The target is a YokU family protein from Bacillaceae.

Target sequence: MNRSVNKDITCEWCGGKAFEGEGTVYWELPDGSRAIEITATPTVICKECEMAYQSDNVTKEIEDQLFLVDKKKIGSSISFKELMEVLDC

Starting nanobody, numbered sequentially along the chain: QVQLQESGGGLVQAGGSLRLSCAASGYSGTFNVMGWYRQAPGKEREFVAAILSSGRTGYADSVKGRFTISRDNAKNTVYLQMNSLKPEDTAVYYCAAYDRGGYGKTYWGQGTQVTVSS

Backbone model:
């Protein structure tokens, strides 16, 4: 059985074991015009308390990227990977 | 009270250049993001360019290669160098600034008119 290497993470809510997975987040555009769905976002998932949350770094990356991209290029849903690649010229 | 003031707009012939400036007052920190949007009559406001406090930039495809955004963090001022202007660049240009650590709010200027004649 091939194991994916998952770094052990301590849950910020309960102190239990957590791992990095993927989740969907909803984010209001910086100009307040609408919200979008960001799929496959790096997400800390706790097996013990069942909390799922994004790290501060991931949150900052989303926020900064949303300010740098033309919202016309973003539909109502976009993957995290696609969002981070919008500015590749 | 945070206020953004644009300047540098005007009338210019196609192929010409203009430099816009936007200075923020009433804010003691450094904005995370500053940028430019524009709105032509009868059209929605559209993204033009943005720059992070780190210096990382983003541009709309329609201006890429012709416009250059820059900022002076110490002065809370953002600039837009517009070269090779086209009639379709005619619009009111609005400055925007965002402060993540404060109220999480985007501030808007009053706009400056840019008119490009053919």
């Amino acid at each position: 059985m091939n194991r994916s290497v998952n770094k052990d993470i301590t849950c910020e809510w309960c102190g239990g074991k957590a791992f990095e997975g993927e989740g969907t987040v909803y984010w209001e555009l910086p100009d307040g015009s609408r919200a979008i769905e960001i799929t496959a976002t790096p997400t800390v998932i706790c097996k013990e308390c069942e909390m799922a949350y994004q790290s501060d770094n991931v949150t900052k990356e989303i926020e900064d990227q949303l300010f740098l991209v033309d919202k016309k290029k973003i539909g109502s849903s976009i993957s995290f990977k696609e969002l981070m690649e919008v500015l590749d010229c | 009270q945070v206020q953004l003031q644009e300047s540098g707009g005007g009338l210019v012939q196609a192929g010409g250049s203009l430099r816009l400036s936007c200075a923020a007052s009433g804010y003691s920190g450094t904005f995370n993001v500053m940028g430019w949007y524009r709105q032509a009559p009868g059209k929605e406001r559209e993204f033009v360019a943005a720059i992070l406090s780190s210096g990382r930039t983003g541009y709309a495809d329609s201006v890429k290669g012709r416009f250059t955004i820059s900022r002076d963090n110490a002065k809370n001022t953002v600039y837009l160098q517009m070269n090779s202007l086209k009639p379709e660049d005619t619009a009111v240009y609005y400055c925007a600034a965002y402060d993540r650590g404060g109220y999480g709010k985007t501030y808007w200027g009053q706009g400056t008119q840019v008119t490009v004649s053919s």

All structures and binding effects described here are computed, and none is measured.

Q: The first variant combines A50W, R56Y and R100H. In the binder's CDR2, Ala50 and Arg56 pack against target Leu68, and Arg56 hydrogen-bonds to target Gln65. In CDR3, Arg100 forms salt bridges with target Glu63 and Asp64. How does predicted binding change?

A: It erodes, and the starting sequence remains the working design. No reliable pose emerges. Tryptophan may crowd Leu68, and mostly neutral histidine is a weak partner for acids, but these effects cannot be separated.

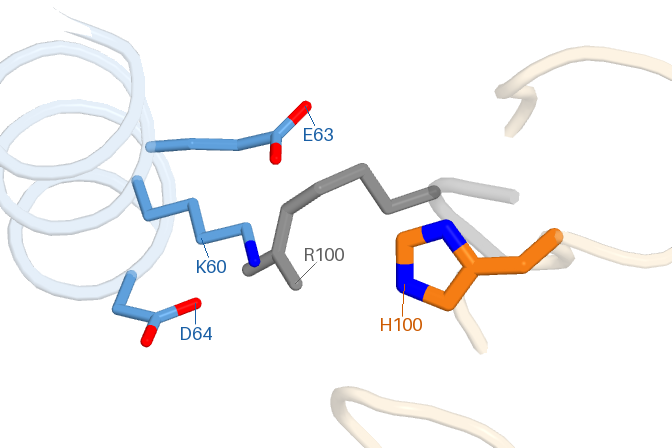
R100H laid onto the earlier pose near target Lys60, Glu63 and Asp64, with the old side chain gray, the new one orange and target residues blue. Dashes in these pictures mark polar contacts in a single prediction; some don't hold up in repeat predictions, and the text doesn't count them.

Q: Next come L52Y, R56K and R100S. Leu52, in CDR2, rests against target Asp64 and Leu68, and both arginines have the contacts just described. True or false: these mutations would impair recognition of the target?

A: True, according to the prediction, and the variant is dropped. The complex cannot be modelled with confidence. Serine gives up the salt bridges, lysine has fewer hydrogen-bonding options than arginine, and tyrosine needs more room than leucine. Any of these could contribute.

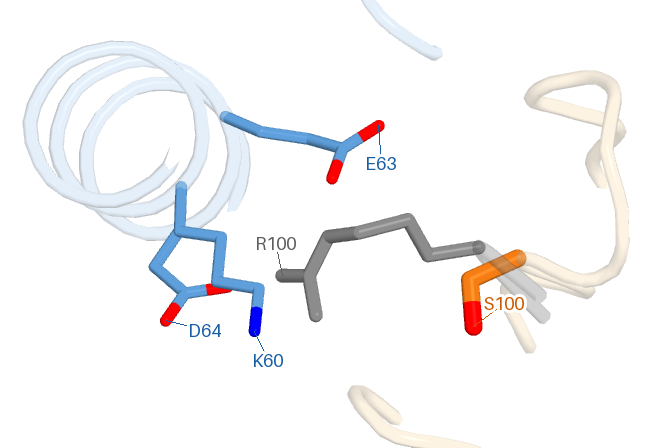
R100S superimposed on the earlier pose, with target Lys60, Glu63 and Asp64.

Q: Asn32, in the binder's CDR1, has no lasting contact with the target. Does N32D compromise recognition?

A: No, predicted recognition improves, and N32D enters the working design. Asp32 makes no stable contact either, so the contacts do not explain the gain. An effect on loop shape or overall charge is possible.

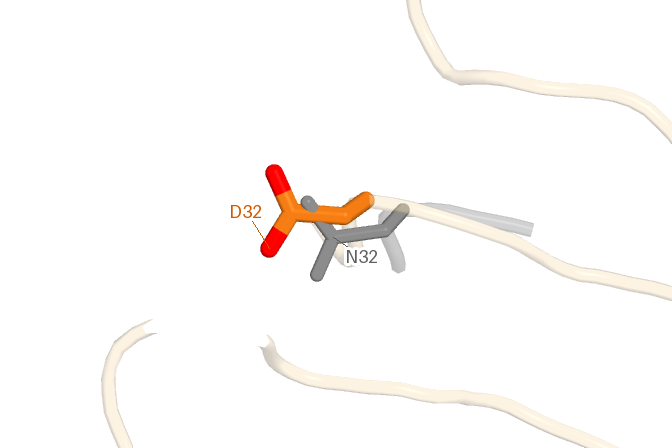
N32D, with no target residue near enough to be drawn.

Q: Consider G58V, Y59K and R100N. Gly58 and Tyr59, in CDR2, only graze target Leu68 and Asp88. Arg100 bridges to target Glu63 and Asp64, and here also lies against the like-charged target Lys60. In what direction, if any, would binding move?

A: Sharply downward in the prediction, so the working design stands. There is no dependable pose to inspect. Asparagine cannot form salt bridges, and valine adds bulk where there was no side chain, but neither can be singled out.

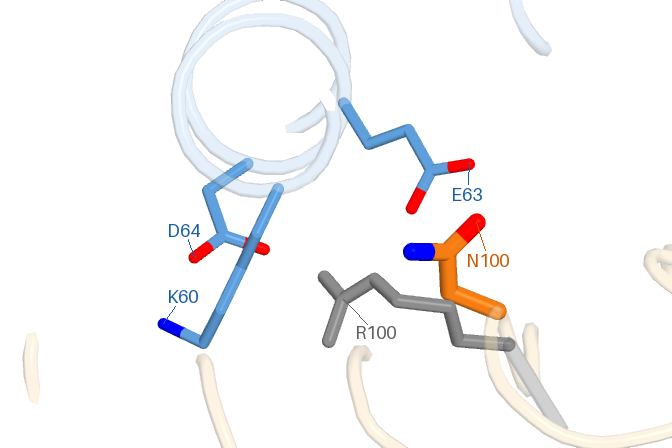
R100N placed on the earlier pose beside target Lys60, Glu63 and Asp64.

Q: Binder Gly58, with its faint contact to target Leu68 and Asp88, now changes alone. How does G58I affect the thermodynamic favourability of binding?

A: Computed favourability falls steeply, and the mutation is discarded. With no convincing pose, the reason must be inferred: the surfaces may sit too close here for a branched side chain, or the binder's backbone may need glycine's flexibility. Either would also fit the valine variant.

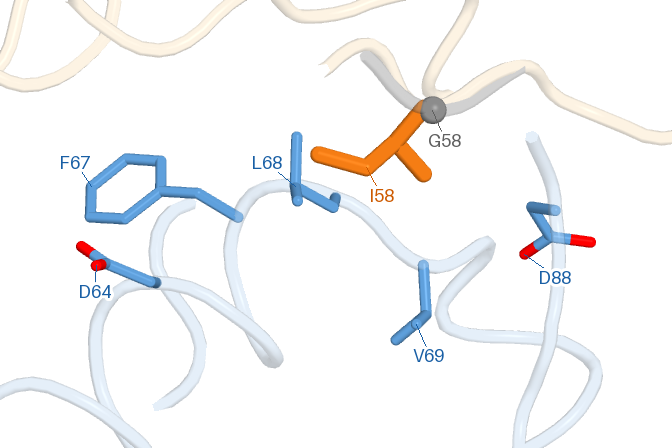
G58I laid onto the earlier pose among target Asp64, Phe67, Leu68, Val69 and Asp88.

Q: Take V33P, G58E and Y98S. Val33 in CDR1 and Tyr98 in CDR3 both pack against target Phe67. Tyr98 also touches and hydrogen-bonds to target Glu63, while Gly58 skims target Leu68 and Asp88. Would this variant bind less or more avidly than the working design?

A: Far less avidly, the model predicts, and it is set aside. Its pose is uncertain. Losing Gly58 may again be costly, but proline also constrains the backbone, and serine removes a ring from beside Phe67.

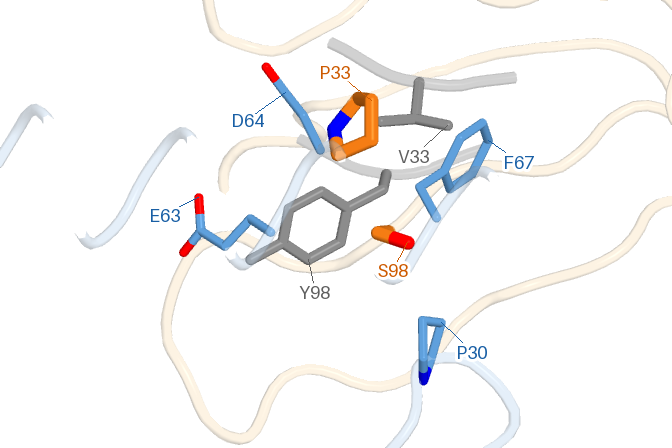
Y98S and V33P, with target Pro30, Glu63, Asp64 and Phe67.

Q: Binder Tyr98 lies against target Phe67 and Glu63 and hydrogen-bonds to the latter. What does Y98R alone do to binding?

A: It erodes predicted binding and is not kept. Arg98 forms a salt bridge with Glu63 and still meets Phe67, but binder Arg100 stops packing against Glu63. In this setting, the two arginines may compete for one acid.

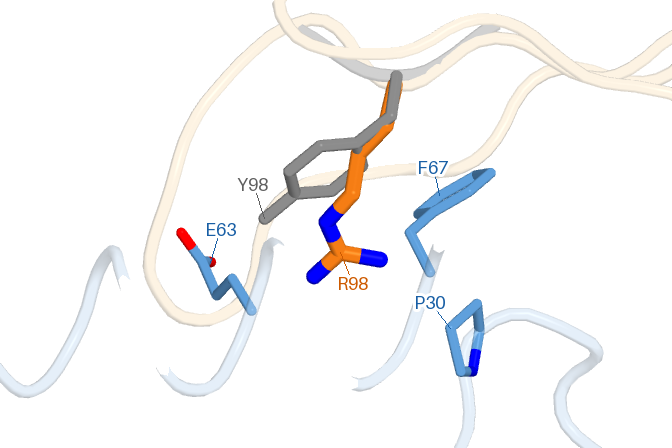
Y98R, with target Pro30, Glu63 and Phe67.

Q: This variant pairs V33I with G102Y. Binder Val33 touches target Phe67, while Gly102, in CDR3, has no persistent target contact. True or false: the pair would impair recognition?

A: False. Recognition is predicted to improve, and both mutations join N32D in the working design. Ile33 still packs on Phe67, and Tyr102 finds no regular partner. Isoleucine might fit a little more snugly, or tyrosine might stiffen CDR3, but the contacts do not show which matters.

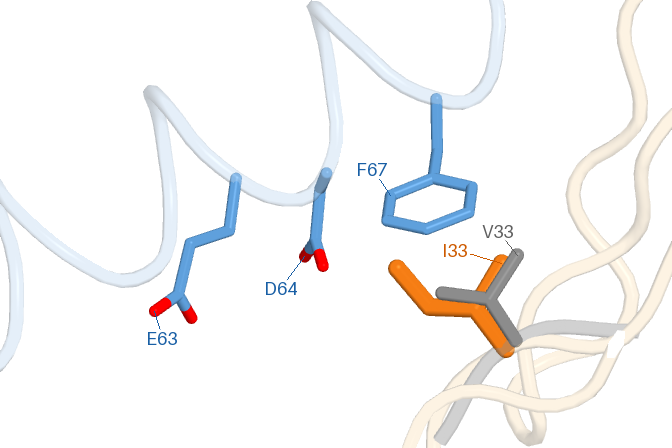
V33I, with target Glu63, Asp64 and Phe67.

Q: Now S54N accompanies Y98R. Ser54, in CDR2, makes no consistent contact, and Tyr98 still engages target Glu63 and Phe67. Do these mutations compromise recognition?

A: Yes, severely in the prediction, and neither is retained. Asn54 has no consistent contact either. Arg98 touches Phe67 and bridges to Glu63, which also gains a hydrogen bond from the backbone of binder Gly101. However, binder Arg100 loses its own bridge to Glu63, again suggesting competition.

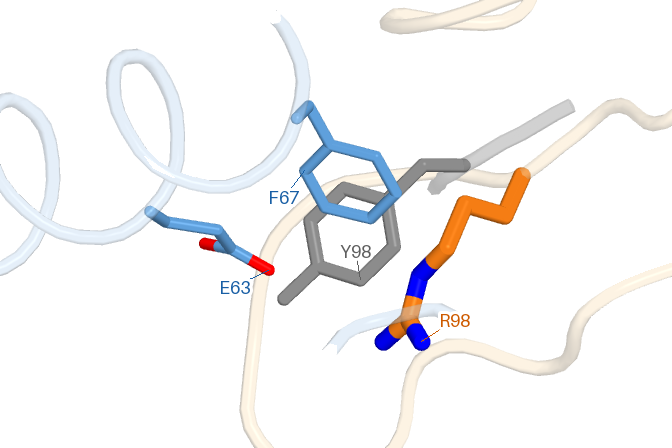
Y98R beside target Glu63 and Phe67.

Q: Y98R with R100Y swaps two CDR3 side chains. Tyr98 contacts target Glu63 and Phe67, and Arg100 pairs with target Glu63 and Asp64 while lying against target Lys60. Which way, if at all, would binding move?

A: Far downward, as computed, leaving the working design unchanged. No trustworthy pose is found. Only one of these positions now holds arginine, so competition between the two cannot explain this loss. The swapped side chains may fit poorly among their present neighbours.

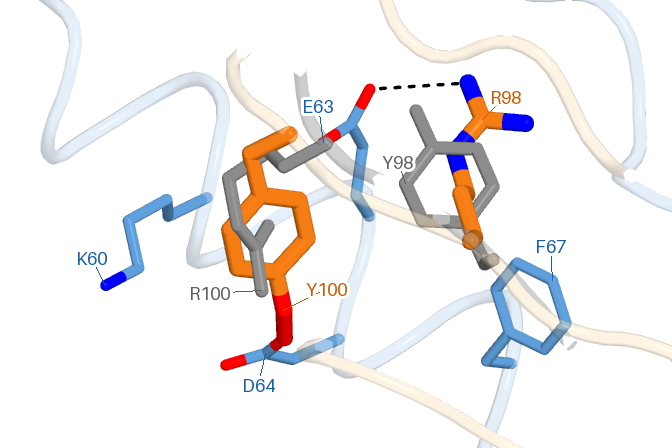
R100Y and Y98R, with target Lys60, Glu63, Asp64 and Phe67.

Q: Binder Ile33 packs against target Phe67, and Arg100 spans target Lys60, Glu63 and Asp64. How do I33M and R100Q affect the favourability of binding?

A: Predicted favourability goes down, and the pair is left behind. Met33 keeps the Phe67 contact, but Gln100 only brushes Glu63. The likely cost is losing salt bridges and packing with nothing to replace them, though methionine may contribute.

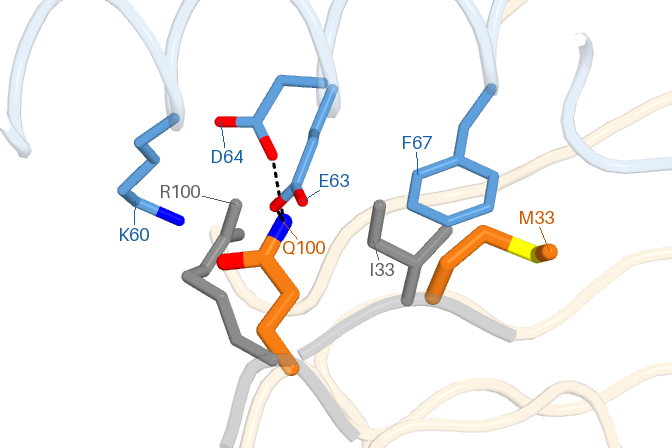
R100Q and I33M, with target Lys60, Glu63, Asp64 and Phe67.

Q: Y98R is tested alone again, now alongside Ile33 and Tyr102, replacing the tyrosine that holds target Glu63 and Phe67. Would it bind less or more avidly than the working design?

A: Much less avidly, by prediction, so Tyr98 stays. Arg98 touches Phe67 but makes no salt bridge, and a new hydrogen bond from the binder's Gly101 backbone to Glu63 apparently does not compensate. The earlier large drop with S54N and Y98R therefore need not involve S54N.

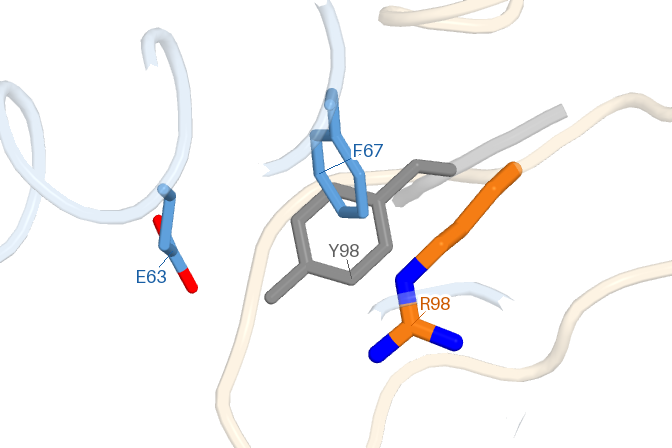
Y98R next to target Glu63 and Phe67.

Q: Thr106, in the binder's CDR3, lightly touches target Pro30 and Phe67. How does T106F change binding?

A: It greatly erodes modelled binding and is not adopted. Phe106 does pack against Phe67, but two framework contacts vanish: binder Tyr37 with target Asp31, and the salt bridge from binder Glu44 to target Lys71. The large ring probably shifts the binder, gaining one contact at the expense of others.

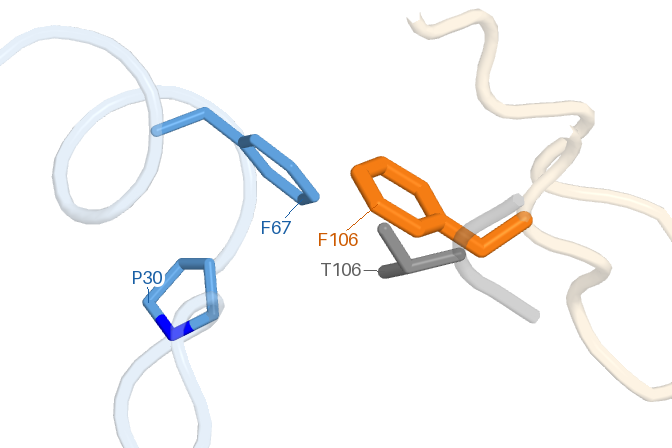
T106F, with target Pro30 and Phe67.

Q: Here I33G is combined with Y98R and R100Y. Binder Ile33 and Tyr98 pack on target Phe67, Tyr98 hydrogen-bonds to target Glu63, and Arg100 bridges to Glu63 and Asp64 beside target Lys60. True or false: this combination would impair recognition?

A: False. Predicted recognition improves, and all three mutations enter the working design. Gly33 hardly touches Phe67, but binder Ala50 and Leu52 now pack against it. Arg98 bridges to Glu63 and contacts target Pro30 and Phe67. Tyr100 lies along Lys60, Glu63 and Asp64 and hydrogen-bonds to Asp64, without placing a positive charge beside Lys60. Binder Thr106 gains a hydrogen bond to the Pro30 backbone.

The same swap fared much worse with Ile33 present, so I33G makes the difference in this combination. Removing that side chain plausibly leaves room for Arg98 and Phe67 to settle. I33G is not tested alone.

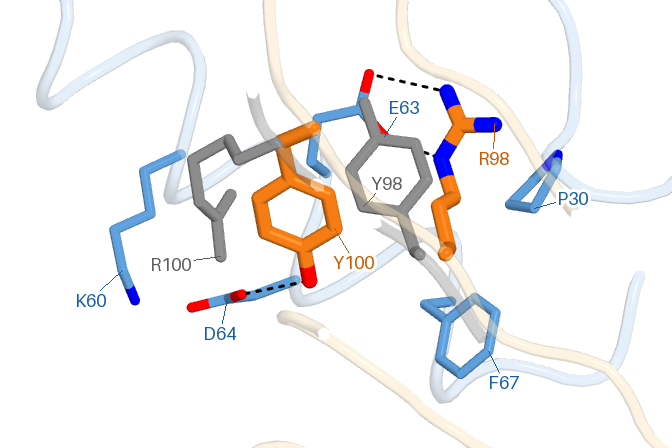
R100Y and Y98R, with target Pro30, Lys60, Glu63, Asp64 and Phe67.

Q: Consider L52F, R56Y and R98S. Binder Leu52 packs against target Asp64, Phe67 and Leu68, and Arg56 contacts target Gln65 and Leu68. Arg98 bridges to target Glu63 and touches Pro30 and Phe67. Do these mutations compromise recognition?

A: Yes, the predicted loss is large, and the working design is kept. No credible pose results. Serine cannot supply the salt bridge, and two new rings may crowd the target helix, though their individual effects are unknown.

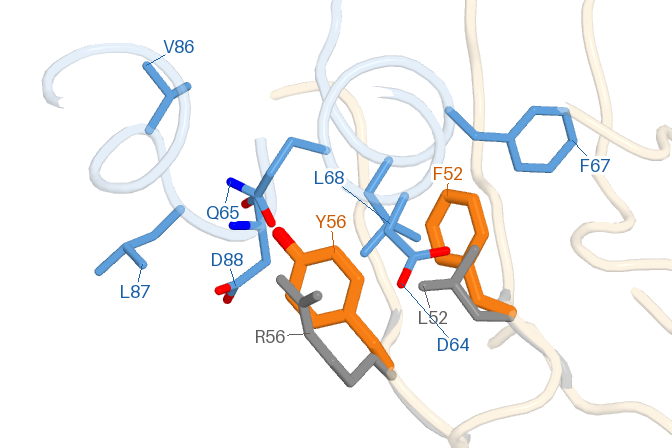
L52F and R56Y laid onto the earlier pose near target Asp64, Gln65, Phe67, Leu68, Val86, Leu87 and Asp88.

Q: Binder Ala50 sits against target Phe67 and Leu68. In what direction, if any, would A50D move binding?

A: Steeply downward in the prediction, so Ala50 remains. The pose becomes unreliable. Aspartate would probably have to shed its water against two nonpolar side chains, with no compensating charge. The spot may also be too tight, which would fit the tryptophan variant.

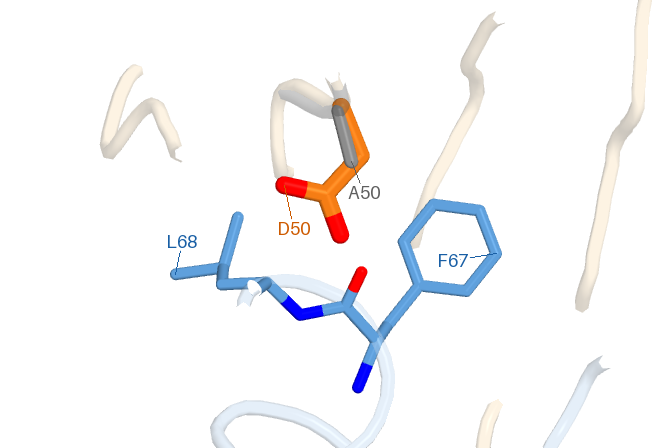
A50D placed on the earlier pose beside target Phe67 and Leu68.

The best design overall carries N32D, V33G, Y98R, R100Y and G102Y. It is predicted to bind far better than the start, with a confidently modelled interface.

Final sequence: QVQLQESGGGLVQAGGSLRLSCAASGYSGTFDGMGWYRQAPGKEREFVAAILSSGRTGYADSVKGRFTISRDNAKNTVYLQMNSLKPEDTAVYYCAARDYGYYGKTYWGQGTQVTVSS

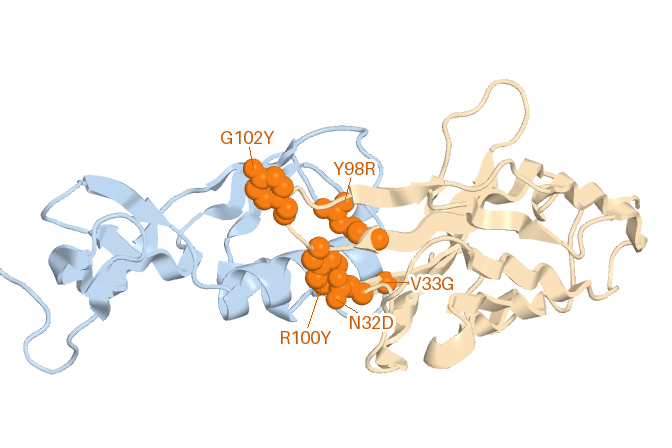
The final complex, with the target pale blue, the binder pale orange and side chains that differ from the start as orange spheres.

The predictions favour a close nonpolar fit around target Phe67 and Leu68, supplied by binder Phe47, Ala50 and Leu52, with glycine retained at 58. The polar part of that target helix is best served by Arg98 pairing with Glu63 and Tyr100 hydrogen-bonding to Asp64, an arrangement favoured here only together with Gly33. Binder Arg56 adds a hydrogen bond to target Gln65.

Around this core, binder Glu46 and Asp61 complement target Lys72 and Lys73, Tyr37 and Trp108 pack on target Asp31, and Thr106 bonds to the target's Pro30 backbone. Asp32 and Tyr102 are carried along without a clear contact role.

The predictions disfavour a negative charge at binder position 50, bulk at 58 or 106, and arginine at both 98 and 100. Variants with aromatic rings at 50, 52 or 56, or smaller polar residues at 100, also fare worse, though those changes are only tested in combinations. Above all, the models favour choosing positions 33, 98 and 100 together.